The target is a Mop domain-containing protein. Its binding site combines an exposed β-strand, the loop leading into it, and a neighbouring helical surface rich in aromatic and aliphatic side chains.

Target sequence: MHTSGKKYESRYKPWLEHKGKAILGEGRAKLLRAIHDSHSIRNAAKTLSIPYRSAWEHIRKIEKAIGSPVVKTHRGGAKGGGGAELTEEGARVLREYERYEQYLSSLSADEDYWEALDMKISARNKISGVVKAIEKGGVAASVKIEVSTPTIITALITRDAVDALDLKKGDYVEAVIKATEVMVSKE

The starting design is a 68-residue minibinder: MSVAERVRAYWEYQAERLAPPARPGLSVEFTQRVPSDEDDDELDAAVRAVQLRFEDQPFNVEFVIEKV

Here is the predicted structure of the unmutated complex.
Amino acid sequence: MHTSGKKYESRYKPWLEHKGKAILGEGRAKLLRAIHDSHSIRNAAKTLSIPYRSAWEHIRKIEKAIGSPVVKTHRGGAKGGGGAELTEEGARVLREYERYEQYLSSLSADEDYWEALDMKISARNKISGVVKAIEKGGVAASVKIEVSTPTIITALITRDAVDALDLKKGDYVEAVIKATEVMVSKE
Amino acid sequence: MSVAERVRAYWEYQAERLAPPARPGLSVEFTQRVPSDEDDDELDAAVRAVQLRFEDQPFNVEFVIEKV
């Protein structure tokens, strides 16, 4: 029986620091975003399923690390919804964190690299073509497939190999694959 | 390529691409899960090599193996 799963899962965790102290990671960023969206610390805490007191503790820790306020509160009636909003500094650090998170997320969406390390290699290089010949032996068979369309092939090789070959974008190269490593699937 | 070599290649790919947009004050931890029967010595060497390679960047980066 084959055991499958995300044994080789890759993760990333960004956070912002100031003078060596953590300001804002995923949890605190979600809190500031929820305050921004709901204009209420109480509702933000509720959305995140944390105690109201814990939300304030996180806000105070952010403000201590930055050295300036990140949330300001208002009485109802002065601003639609009343309650709370981010200061300019609070909004800036939130946007900075979210920009990095979005960037790292886009790197993670590079399926060619992720699929190779996520052990879904069998789907990494799918090359479409037409079977031109089948030659059957005793227990083995040779299948020749004609490929006639431009196809991107992904190779995962060492940095040393790249350096040794002096590979550059635009180089003419050969993708070398042993016949025994080519699988055939048919829908 | 061994698992350790693949992990190192992946981390170098990500951290090299992170460098141009990164600024002081950013920290990132990259974690790679691997089966518990993978070779500790090769994985430890990969972690050290990548950490050393990026230690002088303007941002802080950490590389962690998680055995499962």

The binder's first strand pairs with the target backbone from K7 to E17, while its first helix lies against target Y103, L104, L107, Y113 and W114. All structures and outcomes here are computed by prediction, and none is measured in an assay. Each variant adds one binder mutation to the reference, the best design up to that point.

## Variant 1: E62→R

Relative to the starting design, E62→R is predicted to strengthen association with the target. Position 62, on the binder's second strand, makes no persistent target contact as either residue. The charge reversal may act at a distance, but the contacts do not explain the gain. This variant becomes the reference.

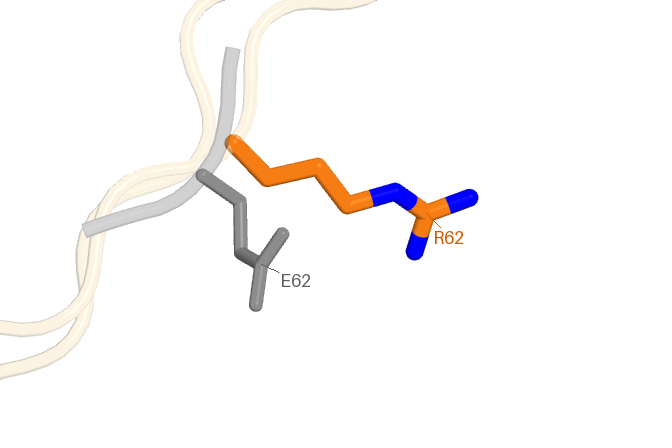
E62→R, with the old side chain in gray and the new in orange; target residues, blue in these close-ups, are too distant to appear. In every panel, a dashed line is a polar contact in that particular model; the text goes by what most predictions agree on, which may be fewer bonds.

## Variant 2: Q14→M

Q14→M is predicted to weaken binding. On the first helix, glutamine only grazes target L107 and S108, whereas methionine rests against L107. Elsewhere, binder R23 trades its hydrogen bond to target Y100 for a salt bridge with E96, and binder F30 and R6 lose contact with target L104 and D118, respectively. These shifts may outweigh the local nonpolar contact. The reference keeps Q14.

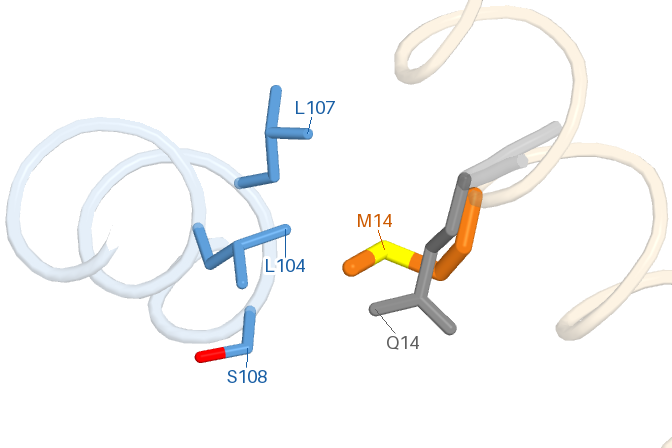
Q14→M beside target L104, L107 and S108.

## Variant 3: Y10→R

With Y10→R, the binder's modelled hold on the target loosens sharply. The tyrosine, on the first helix, lies against target S10 and W114. With arginine, the binder cannot be placed reliably, so its new contacts are unknown. A flexible, charged chain is probably a poor substitute for a ring beside tryptophan. Y10 stays.

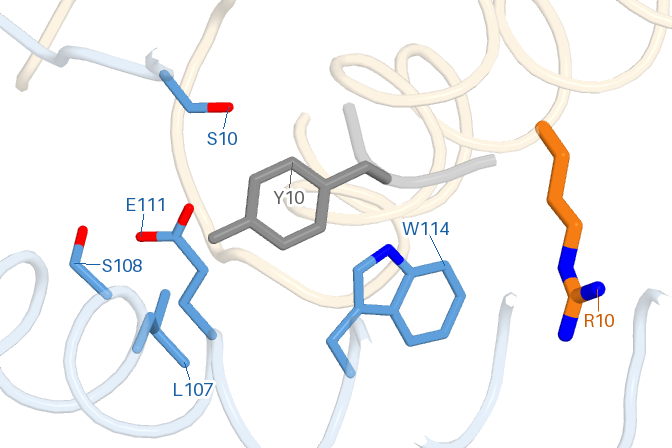
Y10→R, with the variant overlaid on the earlier pose, near target S10, L107 and W114.

## Variant 4: S27→G

Predicted affinity for the S27→G variant goes down. The serine, in the first strand, touches target W15 and E17 and hydrogen-bonds to E17. Glycine keeps the backbone pairing with W15 and adds a backbone hydrogen bond to target Y100, but loses the side-chain contacts, while binder V28 and F30 leave target L104. Glycine's flexibility may also unsettle the strand. The mutation is dropped.

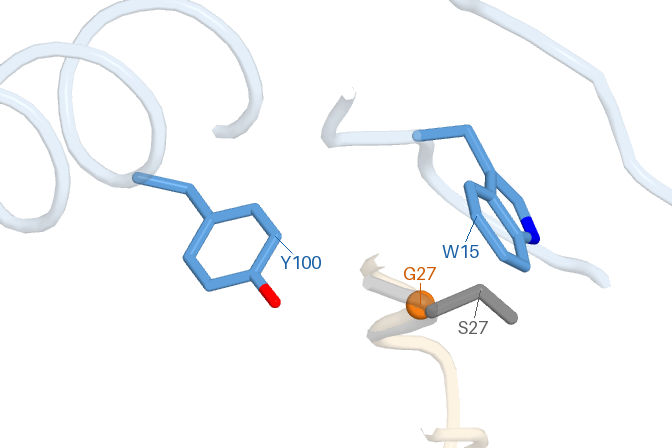
S27→G near target W15 and Y100, with the old binder overlaid on the new pose.

## Variant 5: P21→V

Compared with the reference, P21→V strengthens the computed association. Both residues meet target Y103 from the end of the first helix, so the gain involves no new partner. Valine's branched side chain may fit the aromatic ring more closely. V21 is carried forward.

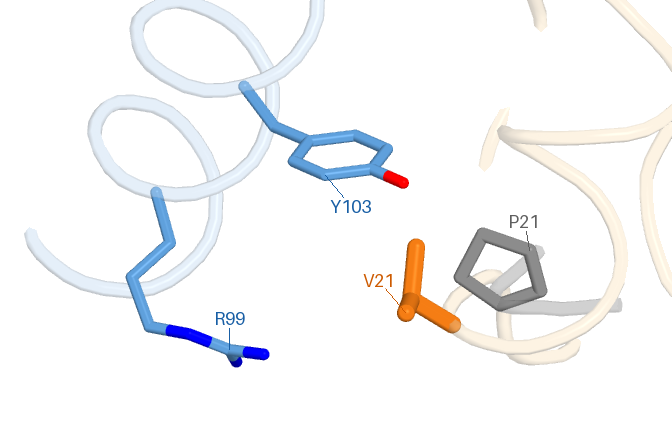
P21→V beside target R99 and Y103.

## Variant 6: A22→V

The prediction for A22→V is weaker binding. In the loop after the first helix, alanine just brushes target Y100, and valine makes fuller contact with it. The contacts leave the loss unexplained, although a β-branched residue may strain this loop. The reference retains alanine.

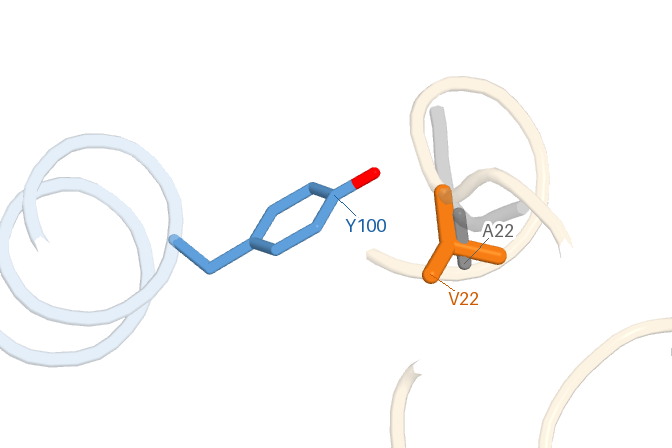
A22→V beside target Y100, with the old binder overlaid on the new pose.

## Variant 7: V21→A

With V21→A, the binder's predicted grip slackens. Alanine still reaches target Y103, but binder V28 loses target L104, and binder R23 comes near the like charge of target R99. Since valine outperforms both alanine and proline, the position seems to reward size and shape beyond simple contact with the ring. V21 remains.

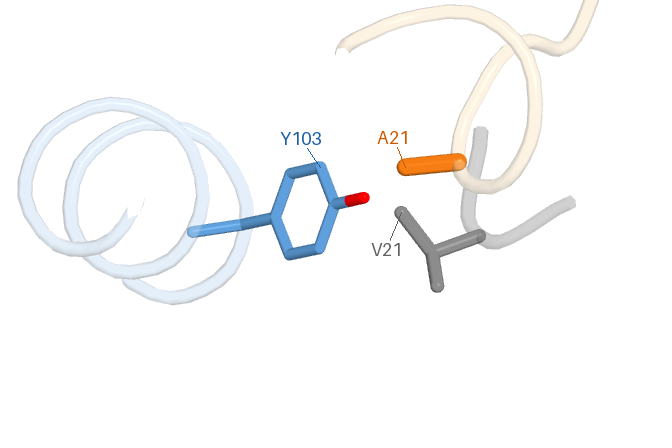
V21→A beside target Y103.

## Variant 8: E29→K

Computed affinity for the E29→K variant stays about the same. Both residues pair through the strand backbone with target K13 and lie against target W15. Neither interaction requires a particular charge, which probably explains the tolerance. The reference keeps E29.

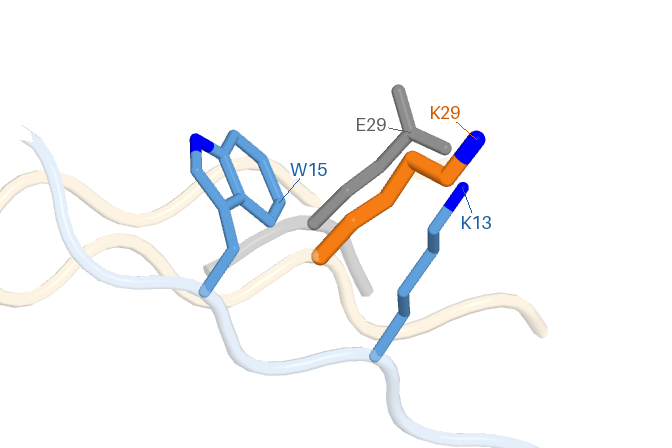
E29→K beside target K13 and W15.

## Variant 9: P35→R

Relative to the reference, P35→R weakens the modelled association. Proline, at the end of the first strand, sits against target K7 and Y8. Arginine finds no lasting partner, and binder E38 loses its hydrogen bond to Y8. A long, positive side chain may be unwelcome near the target's lysine. Proline is retained.

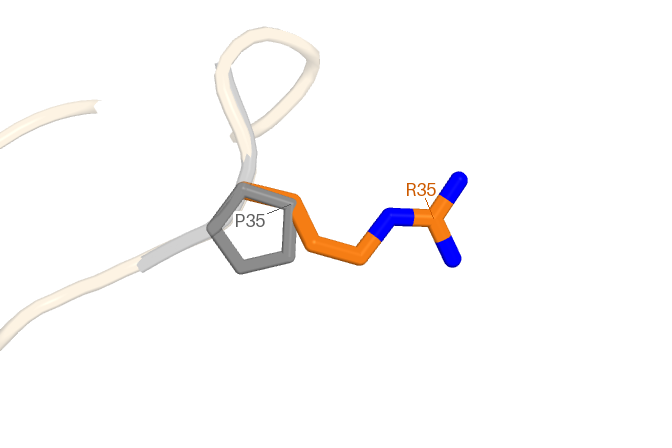
P35→R, with the old binder overlaid on the new pose and no target residue near enough to draw.

## Variant 10: V34→F

V34→F is predicted to weaken binding greatly. This first-strand valine only skims target K7 and Y8. Phenylalanine presses against Y8, but binder V3 loses its own contact with that ring, and a new salt bridge between binder E29 and target K13 does not rescue the variant. The bulky side chain plausibly crowds the junction of the binder's helix and strand. V34 stays.

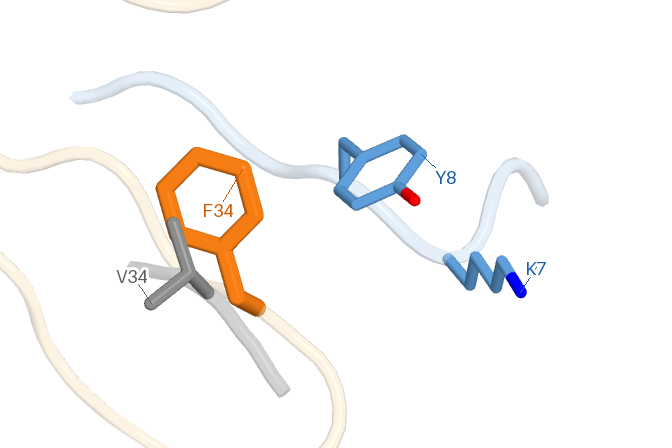
V34→F beside target K7 and Y8.

## Variant 11: P35→A

With P35→A, the computed hold on the target is essentially unchanged. Alanine gives up proline's contact with target Y8 and scarcely reaches K7. Those contacts therefore appear dispensable, suggesting that the earlier penalty comes from arginine's size or charge. The reference is unaltered.

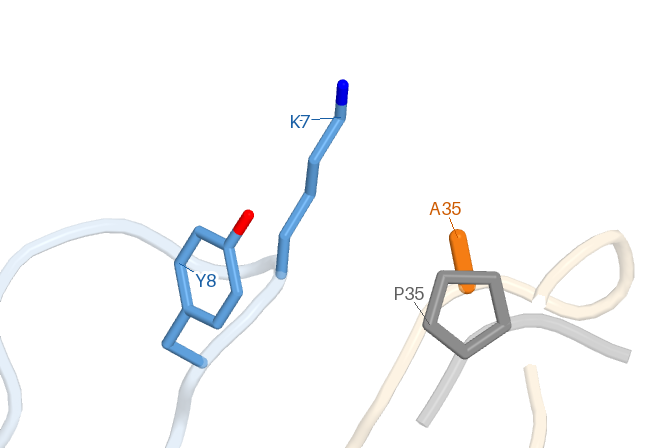
P35→A beside target K7 and Y8.

## Variant 12: V28→T

Predicted affinity falls for the V28→T variant. Valine projects from the first strand onto target P14 and L104. Threonine has nearly the same shape, but exchanges these contacts for a hydrogen bond to target Y100. That bond probably fails to repay the cost of placing a hydroxyl in nonpolar surroundings. Valine is kept.

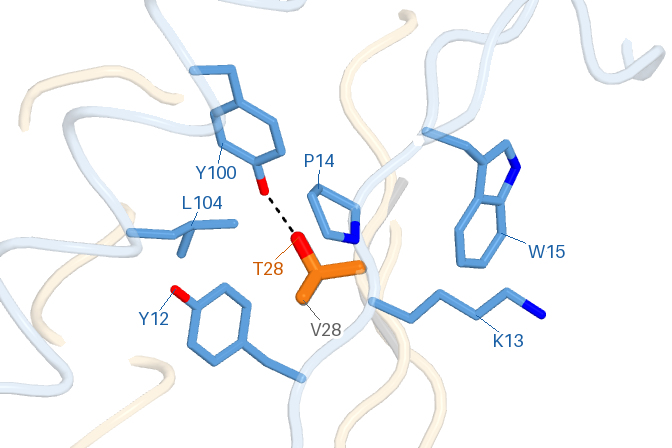
V28→T near target P14, Y100 and L104, with the old binder overlaid on the new pose.

## Variant 13: Y13→M

Against the reference, Y13→M is expected to weaken association. From the first helix, the tyrosine hydrogen-bonds to target D110 and leans on target Y113. Methionine loses the bond and makes only glancing contact with Y113. Both the hydroxyl and the ring may matter, though this mutation cannot separate them. Y13 remains.

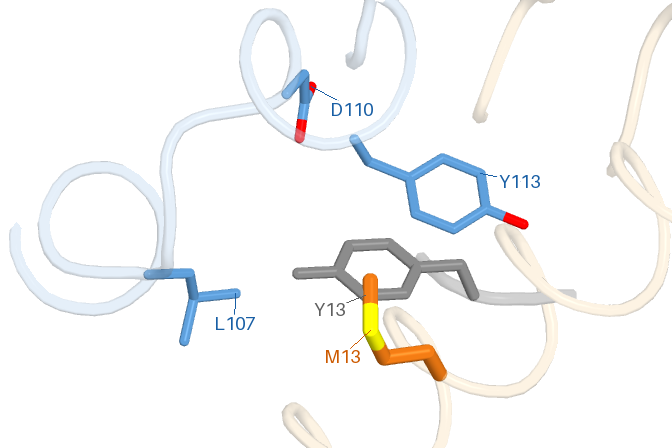
Y13→M near target L107, D110 and Y113.

## Variant 14: Q14→M

Q14→M, now in a binder carrying V21, is predicted to strengthen binding. Here glutamine touches target L107 and hydrogen-bonds to S108. Methionine gives up that bond but spans target L104, L107 and S108, a broader fit than in variant 2. Elsewhere, binder E38 gains contact with target Y8, and binder Y10 loses target Y113.

The two backgrounds differ only at position 21, so valine there may seat the helix in a way that lets methionine reach both leucines. M14 joins the reference.

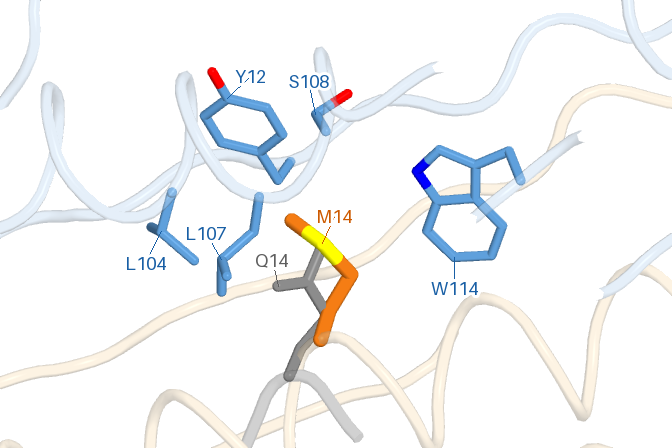
Q14→M near target L104, L107, S108 and W114.

## Variant 15: E38→L

With E38→L, the predicted hold is much as before. The glutamate, in the loop after the first strand, touches and hydrogen-bonds to target Y8, while leucine has no consistent contact. This peripheral bond seems to contribute little, perhaps because water competes for it. The reference keeps E38.

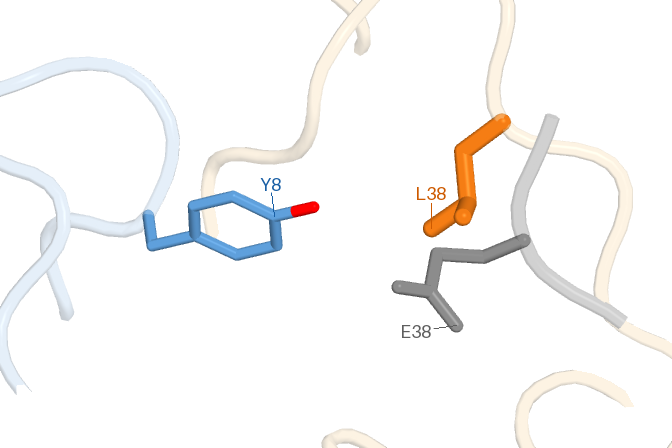
E38→L near target Y8.

## Variant 16: L18→M

Modelled affinity for the L18→M variant is about the same. Leucine, on the first helix, contacts target L104, and methionine extends to Y103 and L107 as well. The wider reach brings no clear benefit, possibly because a more flexible chain costs more to immobilize. L18 is retained.

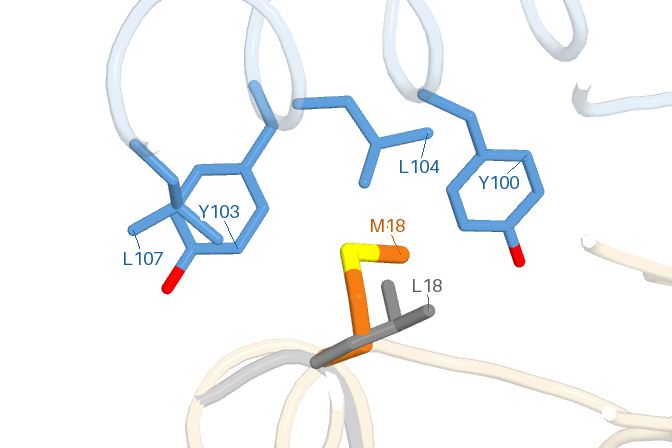
L18→M near target Y103, L104 and L107.

## Variant 17: L26→M

Relative to the reference, L26→M weakens the predicted association. Both residues meet target Y100 from the start of the first strand. Around that tyrosine, however, a backbone hydrogen bond shifts from binder R23 to S27, and binder L18 gains a contact. Branched leucine may hold this region in a better arrangement, although the contacts do not establish the cause. L26 stays.

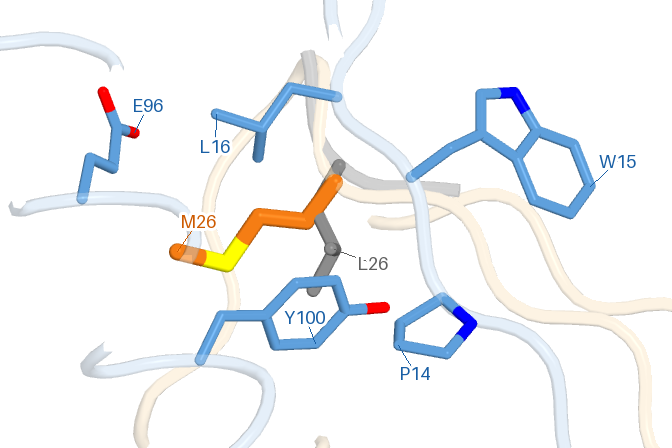
L26→M near target P14, L16 and Y100.

## What the target wants

The best design is variant 14, which combines E62→R, P21→V and Q14→M. Its interface is modelled with confidence, and its predicted binding is far stronger than that of the starting design.

Final sequence: MSVAERVRAYWEYMAERLAPVARPGLSVEFTQRVPSDEDDDELDAAVRAVQLRFEDQPFNVRFVIEKV

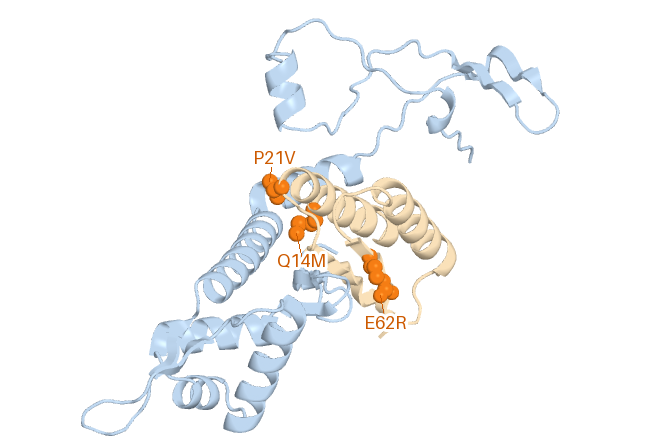
The final complex, with the target in pale blue, the binder in pale orange and the mutated side chains as orange spheres.

The predictions favor a binder strand that pairs with the target backbone from K7 to E17. Along it, they prefer leucine at binder position 26 against target Y100, serine at 27 beside target W15 and E17, nonpolar valine at 28 against target P14, and compact valine at 34. Position 29 accepts either charge.

On the binder's helix, they favor tyrosine at 10 against target W114 and at 13 against target Y113, and valine at 21 against target Y103. Methionine at 14 covers target L104 and L107, but helps only in the background carrying V21. Position 18 takes leucine or methionine. Away from the interface, arginine is preferred to glutamate at 62, for reasons that remain unclear.

The changes to avoid, by these predictions, include arginine at binder position 10 or 35, glycine at 27, a hydroxyl at 28, and added bulk at 22 or 34. An extra contact is no guarantee of improvement, since a side chain that gains one can disturb those of its neighbours.